Researcher: The target is a glycosyltransferase family 2 protein from the Bacillus subtilis group: MYKPCDKKTIVSFTMVKNEADIIEVFIRYNLKFLDHMFISINRPNDETRTILQNLLNEGLPITLWEDDDPSFEQNKKTTEAYHKISKEFNFDAIIFWTPMSLYMEI

The starting nanobody, numbered sequentially along its chain, is: QVQLVESGGGLVQAGGSLRLSCAASGFTVSDHAMRWYRQAPGKEREWVAAISPGGGNTYYADSVKGRFTISRDNAKNTVYLQMNSLKPEDTAVYYCNVLARDPNGKKRPYWGQGTQVTVSA

Predicted complex (target, then binder):
């Protein structure tokens, strides 16, 4: 739809660790609907980081950051991410996705 | 004020060529990753191509590799999409996209109005 003033900016935040088997499909699928994806990378020991870096280098509209904190404080980390994103990025809506959610839909 | 204006769309027979232009103002195209997307009626928006800041790397969706070329002219502050060997499935509205800062200093995506490409059999 081409209405000049009505397009909403919709972004997402996702925390990932070892998701090498699905992360590329997850990102490419969601970018059909989202304007930008923010991905926090939590100390992976598989190819997750490499795949994400290749997608970033490809020019996909994503932002990556490293989360070296081993704790499982998802609510705290999500709140911190929201504030970090809101400070630097202008969006109308933000969705908190996990790769398992998309995986269950495919 | 950041603005993107696409042009160059039209009706072309299968096998033909078109060059789309995306004229940018309010930022310098060589400082940003620039992207082309398309959206066919009743379908989801699809990423097509990207060019890196500085222009050293270009990237393409598998469906257009070898047929489409993204480029830019820094003097004109303009990004191009050369589309060759066009197919009916390339029919869509084509959009230019950039991530740039708004007047408050926050990043946001900017889109042009789109230009229609129609490829007839």
């Amino acid at each position: 739809m081409y209405k000049p003033c009505d397009k909403k900016t919709i972004v997402s935040f996702t925390m990932v660790k070892n998701e090498a088997d699905i992360i590329e499909v997850f990102i490419r699928y969601n970018l059909k609907f989202l304007d930008h994806m923010f991905i926090s990378i939590n100390r992976p020991n598989d190819e997750t980081r490499t795949i994400l870096q290749n997608l970033l280098n490809e020019g996909l509209p994503i932002t990556l950051w490293e989360d070296d904190d081993p704790s499982f404080e998802q609510n705290k980390k999500t709140t911190e991410a929201y504030h970090k994103i809101s400070k630097e990025f202008n969006f109308d809506a933000i969705i908190f996705w996990t790769p398992m959610s998309l995986y269950m839909e495919i | 004020q950041v603005q993107l204006v696409e042009s160059g769309g039209g009706l072309v027979q299968a096998g033909g060529s078109l060059r789309l232009s995306c004229a940018a103002s309010g930022f310098t195209v060589s400082d940003h990753a620039m992207r082309w997307y398309r959206q066919a009626p009743g379908k989801e928006r699809e990423w097509v191509a990207a060019i890196s800041p500085g222009g050293g790397n270009t990237y393409y969706a598998d469906s257009v590799k070898g047929r489409f070329t993204i480029s830019r002219d820094n003097a004109k502050n303009t990004v191009y999409l050369q589309m060759n060997s066009l197919k009916p499935e390339d029919t869509a509205v084509y959009y230019c996209n950039v991530l740039a800062r708004d007047p408050n200093g926050k990043k946001r995506p900017y889109w042009g109005q789109g230009t229609q490409v129609t490829v007839s059999a």

Modeller: Every structure and every effect on binding here is predicted, not measured.

Researcher: Describe how the mutant with alanine 33 to valine, in CDR1, binds compared with the starting nanobody.

Modeller: It is predicted to bind more tightly, so the edit is kept. Ala33 has no lasting contact, whereas Val33 rests against the target's Gly59. Glycine leaves its backbone accessible, and the larger valine probably fills the space beside it.

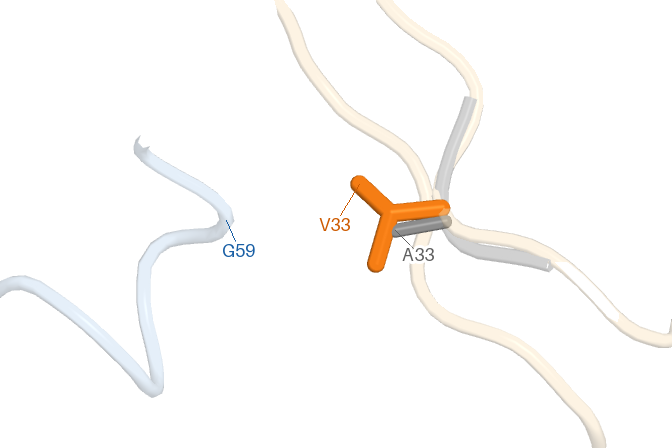
Alanine 33 to valine beside target Gly59, with the old side chain gray, the new one orange and the target blue. Throughout, dashed lines are the polar contacts of just the one model drawn; some don't hold up in repeat predictions, and the text doesn't count them.

Researcher: Are lysine 107 to tyrosine and proline 109 to phenylalanine, both in CDR3, good or bad news?

Modeller: Very bad news for predicted binding, and neither stays. Tyr107 preserves the backbone hydrogen bonds to target Glu88 and Asn90, but Phe109 trades target Phe89 for His36. The binder's Lys106 also loses Phe89, and its Arg45 loses a hydrogen bond to target Leu34. These losses may outweigh the added contact with target Asn90.

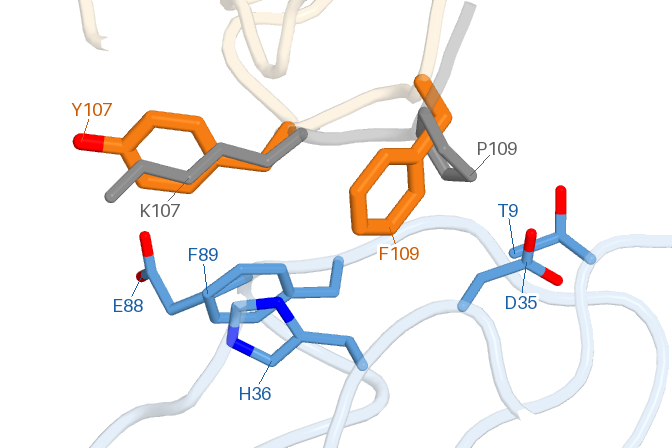
Lysine 107 to tyrosine and proline 109 to phenylalanine, with target Thr9, Asp35, His36, Glu88 and Phe89.

Researcher: Up, down or flat: where does binding go with tyrosine 59 to histidine, in CDR2, plus lysine 107 to glutamine?

Modeller: Up, in the prediction, and both carry forward. His59 still hydrogen-bonds to the target's Asn57 backbone and touches Glu58, though it no longer packs against Asn57. Gln107 makes the same contacts as lysine. The contacts don't explain the gain, and neither edit can take sole credit.

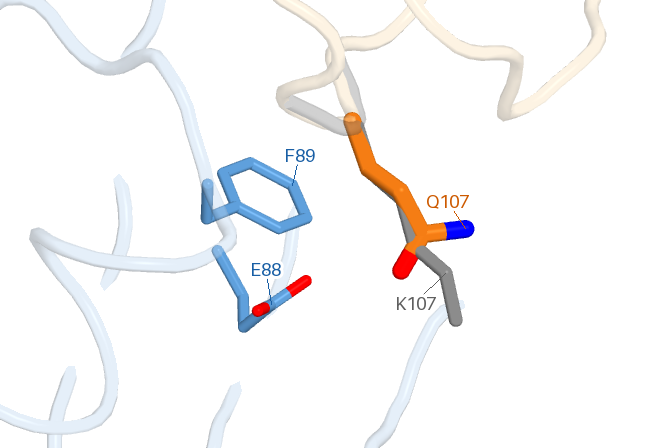
Lysine 107 to glutamine, with target Glu88 and Phe89.

Researcher: Evaluate the effect on affinity of arginine 35 to methionine, in CDR1, with lysine 106 to phenylalanine, in CDR3.

Modeller: Predicted affinity falls sharply, so both are dropped. Arg35 hydrogen-bonds to the target's Gly59 backbone and lies against Pro61, while Lys106 bonds to the target's Ser86 backbone and lies along Glu88 to Asn90. Neither hydrophobic replacement holds a contact, and the nanobody docks differently.

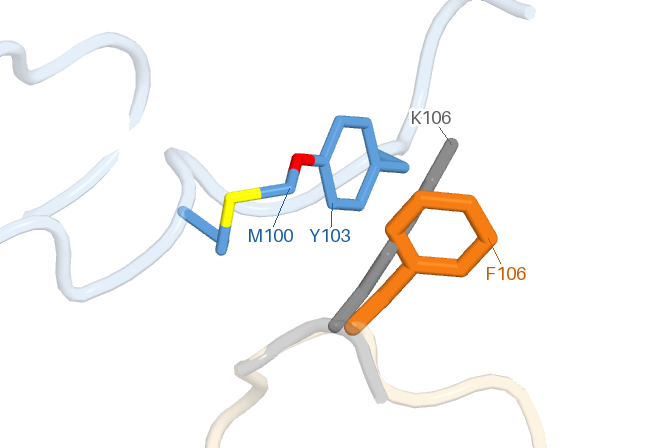
Lysine 106 to phenylalanine, with target Met100 and Tyr103 and the old binder overlaid on the new pose.

Researcher: With alanine 50 to aspartate, in CDR2, and leucine 99 to phenylalanine, in CDR3, does it bind better or less well than the best design so far?

Modeller: Less well, as modelled, so neither is kept. The nanobody shifts: Asp50 loses alanine's contact with target Gly59, and Phe99 meets target Leu60 and Pro61 instead of Phe89. Either the charge or the bulk could be responsible.

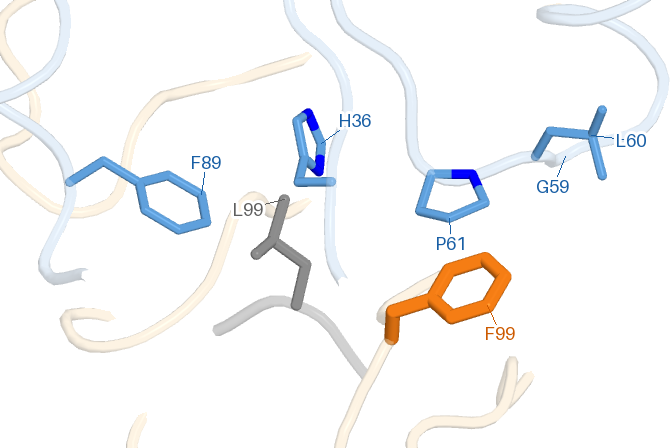
Leucine 99 to phenylalanine, with target Leu60, Pro61 and Phe89.

Researcher: How does the mutant with arginine 101 to tyrosine, in CDR3, compare with the best design so far?

Modeller: It is expected to bind more weakly, so Arg101 stays. Arginine forms a salt bridge with target Glu88, while the neutral tyrosine finds no stable partner. That suggests the charge pairing matters.

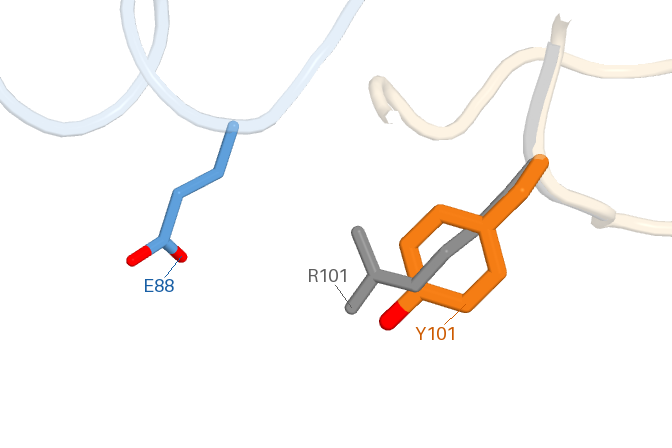
Arginine 101 to tyrosine, with target Glu88.

Researcher: Is arginine 35 to tyrosine with alanine 50 to arginine good or bad news?

Modeller: Very bad news for computed binding, and both are discarded. The original residues both touch target Gly59, but the mutant cannot be placed reliably, so its contacts are unknown.

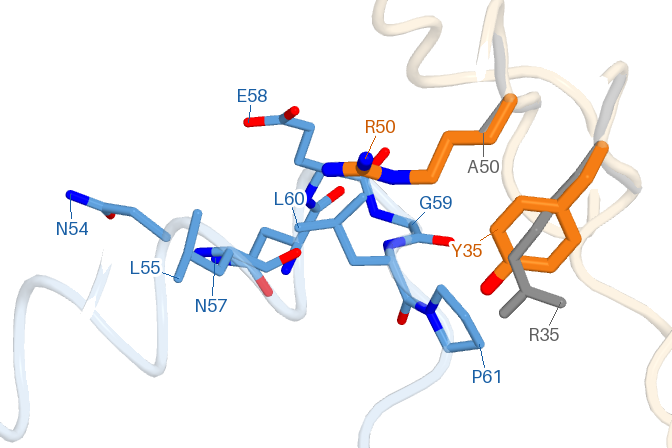
Arginine 35 to tyrosine and alanine 50 to arginine, overlaid on the earlier pose near target Glu58, Gly59 and Pro61.

Researcher: Up, down or flat for serine 52 to arginine, in CDR2, with arginine 108 to threonine, in CDR3?

Modeller: Predicted binding goes up, making this the best design so far. Where serine has no regular partner, the longer Arg52 hydrogen-bonds to the target's Leu56 backbone and leans on Asn57. Arg108 only grazes target Phe89 and Asn90, whereas Thr108 packs against Asn90 and hydrogen-bonds to it. Framework Trp111 also gains a hydrogen bond to target Asp35. Either edit, or both, may be helping.

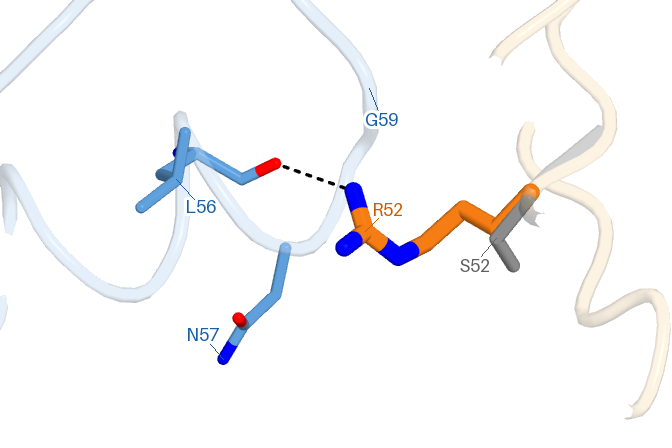
Serine 52 to arginine, with target Leu56, Asn57 and Gly59.

Researcher: Evaluate arginine 35 to glutamine on its own.

Modeller: Modelled affinity drops steeply, so Arg35 remains. With glutamine, no convincing docking emerges. It can donate hydrogen bonds, so arginine's reach or charge probably matters at target Gly59 and Pro61.

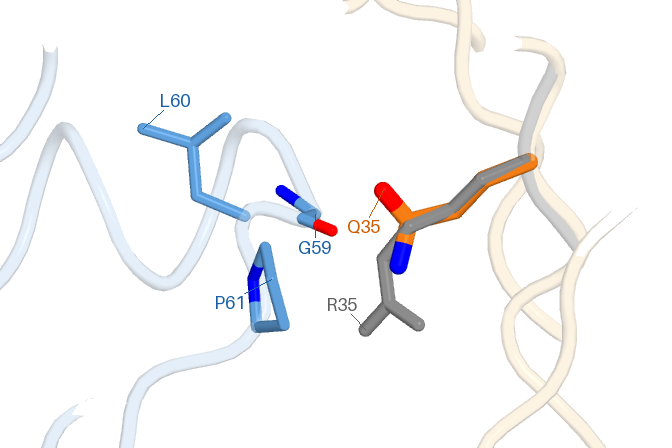
Arginine 35 to glutamine, overlaid on the earlier pose near target Gly59, Leu60 and Pro61.

Researcher: Does the mutant with arginine 52 to tyrosine and histidine 59 to serine bind better or less well?

Modeller: Far less well, by prediction, and it is set aside. Tyr52 hydrogen-bonds along the target backbone from Leu56 to Gly59, and Ser59 bonds to target Glu58's backbone instead of Asn57's. However, the binder's Val33, Arg45 and Pro109 lose contacts with target Gly59, Leu34 and Asp35, respectively. Local gains seem to cost the wider fit.

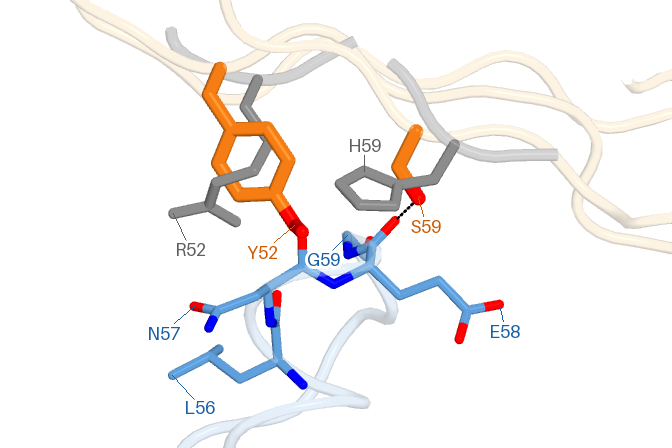
Arginine 52 to tyrosine and histidine 59 to serine, with target Leu56 to Gly59.

Researcher: Describe binding with histidine 59 to asparagine and glutamine 107 to valine.

Modeller: It is predicted to be weaker than for the best design so far, which stands. Asn59 touches target Glu58 but lacks histidine's bond to the Asn57 backbone. Val107 preserves glutamine's contacts, so the lost bond is a plausible cause, though this pair cannot establish it.

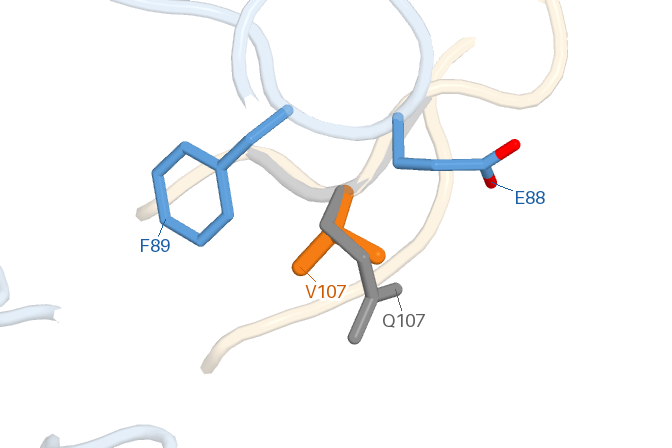
Glutamine 107 to valine, with target Glu88 and Phe89.

Researcher: Is histidine 59 to lysine alone good or bad news?

Modeller: Bad news for predicted binding, so His59 stays. Lysine also touches target Glu58 without bonding to the Asn57 backbone. A positive charge near that glutamate apparently doesn't compensate.

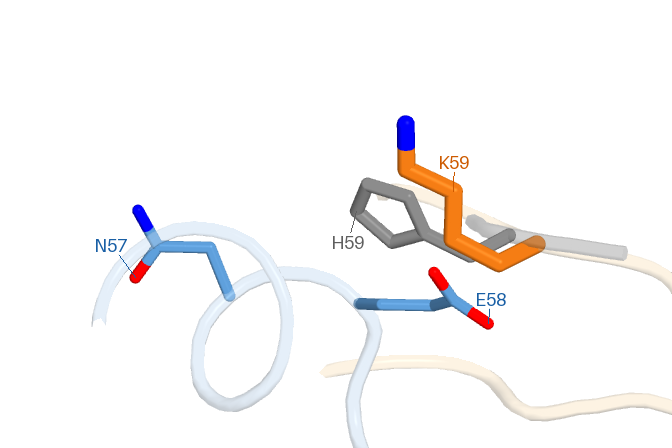
Histidine 59 to lysine, with target Asn57 and Glu58.

Researcher: Up, down or flat for arginine 35 to threonine with arginine 52 to tyrosine?

Modeller: Far down, as computed, and neither is retained. The edits remove the arginines that bond to the target backbone at Gly59 and Leu56. No dependable pose shows what their replacements do.

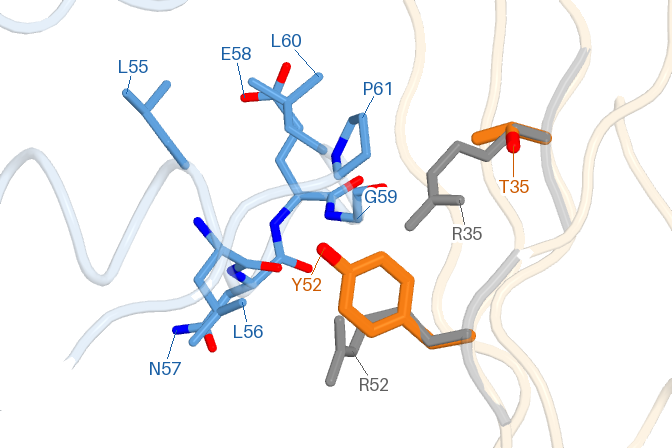
Arginine 35 to threonine and arginine 52 to tyrosine, overlaid on the earlier pose along target Leu55 to Pro61.

Researcher: Evaluate histidine 59 to arginine with glutamine 107 to phenylalanine.

Modeller: Predicted affinity decreases, so both are dropped. Phe107 keeps the backbone bonds and the contact with target Phe89. Arg59 touches target Glu58 but misses the Asn57 backbone, again suggesting that this bond matters.

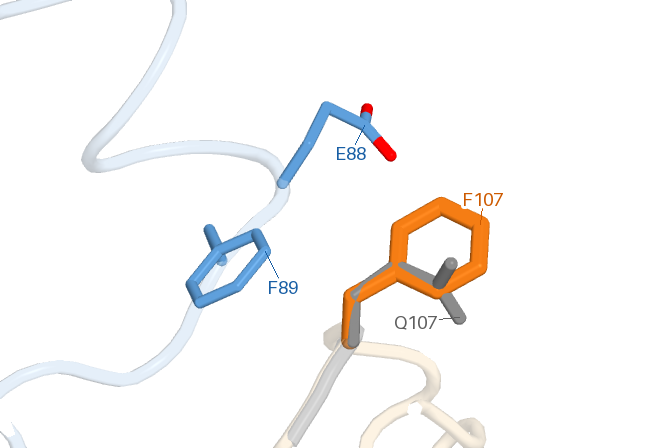
Glutamine 107 to phenylalanine, with target Glu88 and Phe89.

Researcher: With leucine 99 to lysine and aspartate 102 to tyrosine, both in CDR3, does it bind better or less well?

Modeller: Much less well, in the prediction, and neither carries forward. Leu99 sits against target Phe89, and Asp102 hydrogen-bonds to target Asn90. A charge may be unwelcome in that hydrophobic contact, but the mutant's placement is too uncertain to tell.

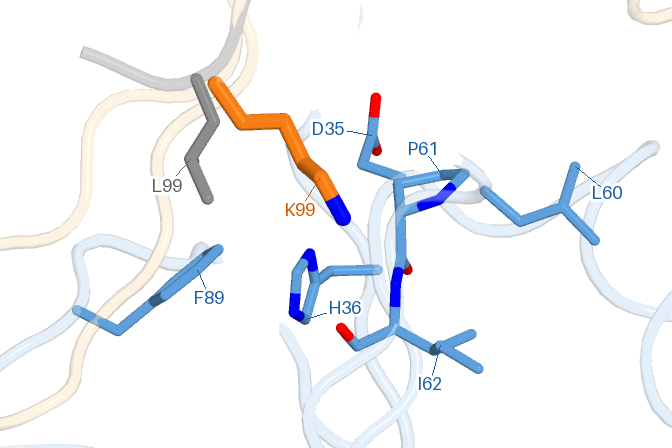
Leucine 99 to lysine, overlaid on the earlier pose near target His36, Pro61 and Phe89.

Researcher: How does the mutant with arginine 35 to asparagine and aspartate 102 to tyrosine compare?

Modeller: It is expected to bind far more weakly than the best design so far, and is discarded. It gives up the side chains that bond to target Gly59 and Asn90, and its position is unresolved. Judging by the glutamine mutant, losing Arg35 could be enough.

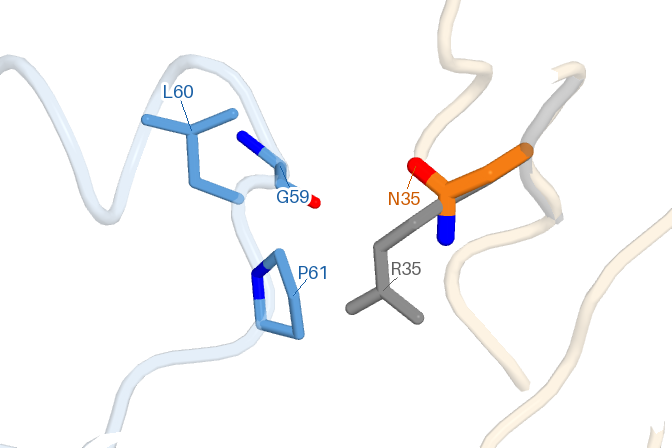
Arginine 35 to asparagine, overlaid on the earlier pose near target Gly59, Leu60 and Pro61.

Researcher: Is arginine 35 to valine with leucine 99 to lysine good or bad news?

Modeller: Very bad news for modelled binding, so neither stays. Valine's side chain cannot hydrogen-bond to target Gly59, and lysine may suit target Phe89 less than leucine does. Without a trustworthy pose, the cause remains uncertain.

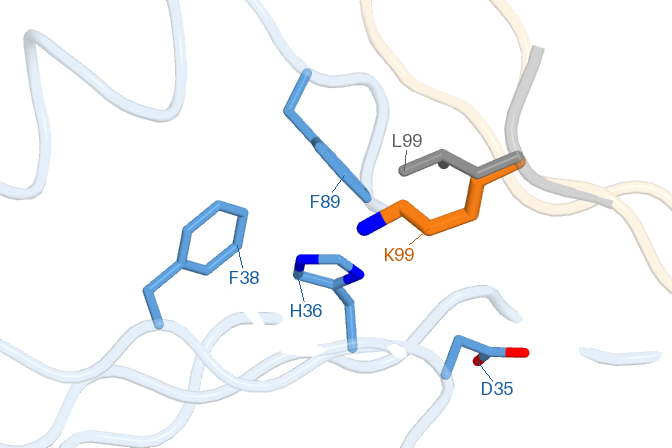
Leucine 99 to lysine, overlaid on the earlier pose near target Asp35, His36, Phe38 and Phe89.

Researcher: Up, down or flat for proline 109 to arginine?

Modeller: Sharply down, by prediction, so Pro109 remains. Proline nestles against target Thr9, Asp35 and Phe89. Arginine hydrogen-bonds to target His36 and the Asp35 backbone, but leaves Thr9 and Phe89, while the binder's Glu44, Lys106 and Thr108 also lose packing. As phenylalanine loses Phe89 too, proline's compact, rigid ring probably fits this spot and steadies the loop.

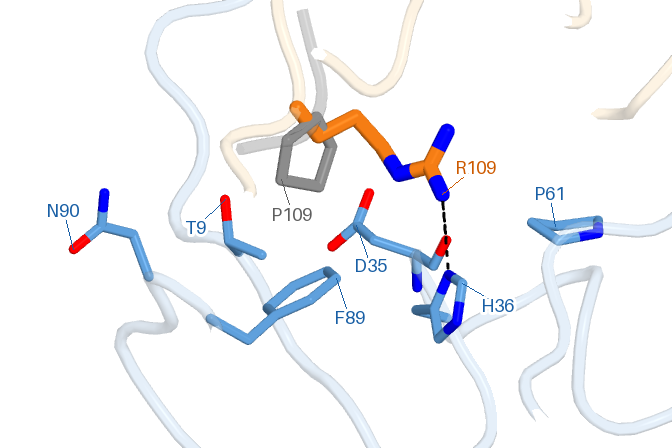
Proline 109 to arginine, with target Thr9, Asp35, His36 and Phe89.

Researcher: Which design is best overall?

Modeller: The one combining alanine 33 to valine, serine 52 to arginine, tyrosine 59 to histidine, lysine 107 to glutamine and arginine 108 to threonine. It is predicted to bind far better than the start, with a confidently modelled interface: QVQLVESGGGLVQAGGSLRLSCAASGFTVSDHVMRWYRQAPGKEREWVAAIRPGGGNTHYADSVKGRFTISRDNAKNTVYLQMNSLKPEDTAVYYCNVLARDPNGKQTPYWGQGTQVTVSA

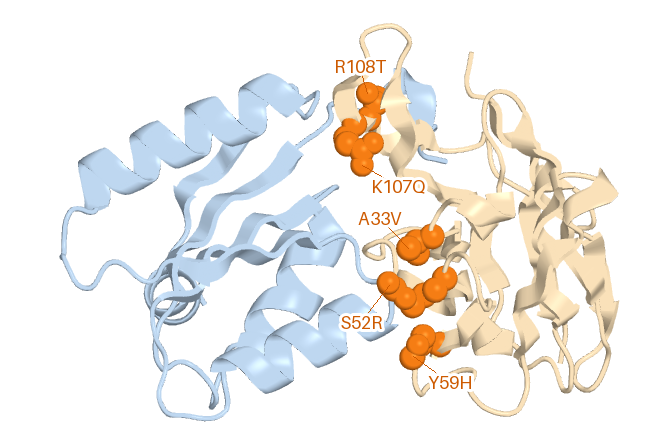
The final complex, with the target pale blue, the binder pale orange and the changed side chains as orange spheres.

Researcher: What does this target want from a binder?

Modeller: The predictions favor hydrogen-bond donors that reach the target backbone from Leu56 to Gly59: the binder's Arg35 above all, with His59 and Arg52, and a small hydrophobic Val33 alongside.

Around target Glu88 to Asn90, they favor a CDR3 with positive Arg101 and compact Pro109. Hydrophobic Leu99 and hydrogen-bonding Asp102, Lys106 and Thr108 join them, though no mutant isolates these. Binder position 107 bonds through its backbone with every side chain tried. In the unedited framework, Arg45 and Trp111 engage target Asp35, and Trp47 covers target Glu58 and Leu60.

The predictions disfavor replacing the binder's Arg35 or Pro109, removing the salt bridge to target Glu88, losing the bond to target Asn57, and adding hydrogen bonds at the expense of existing packing.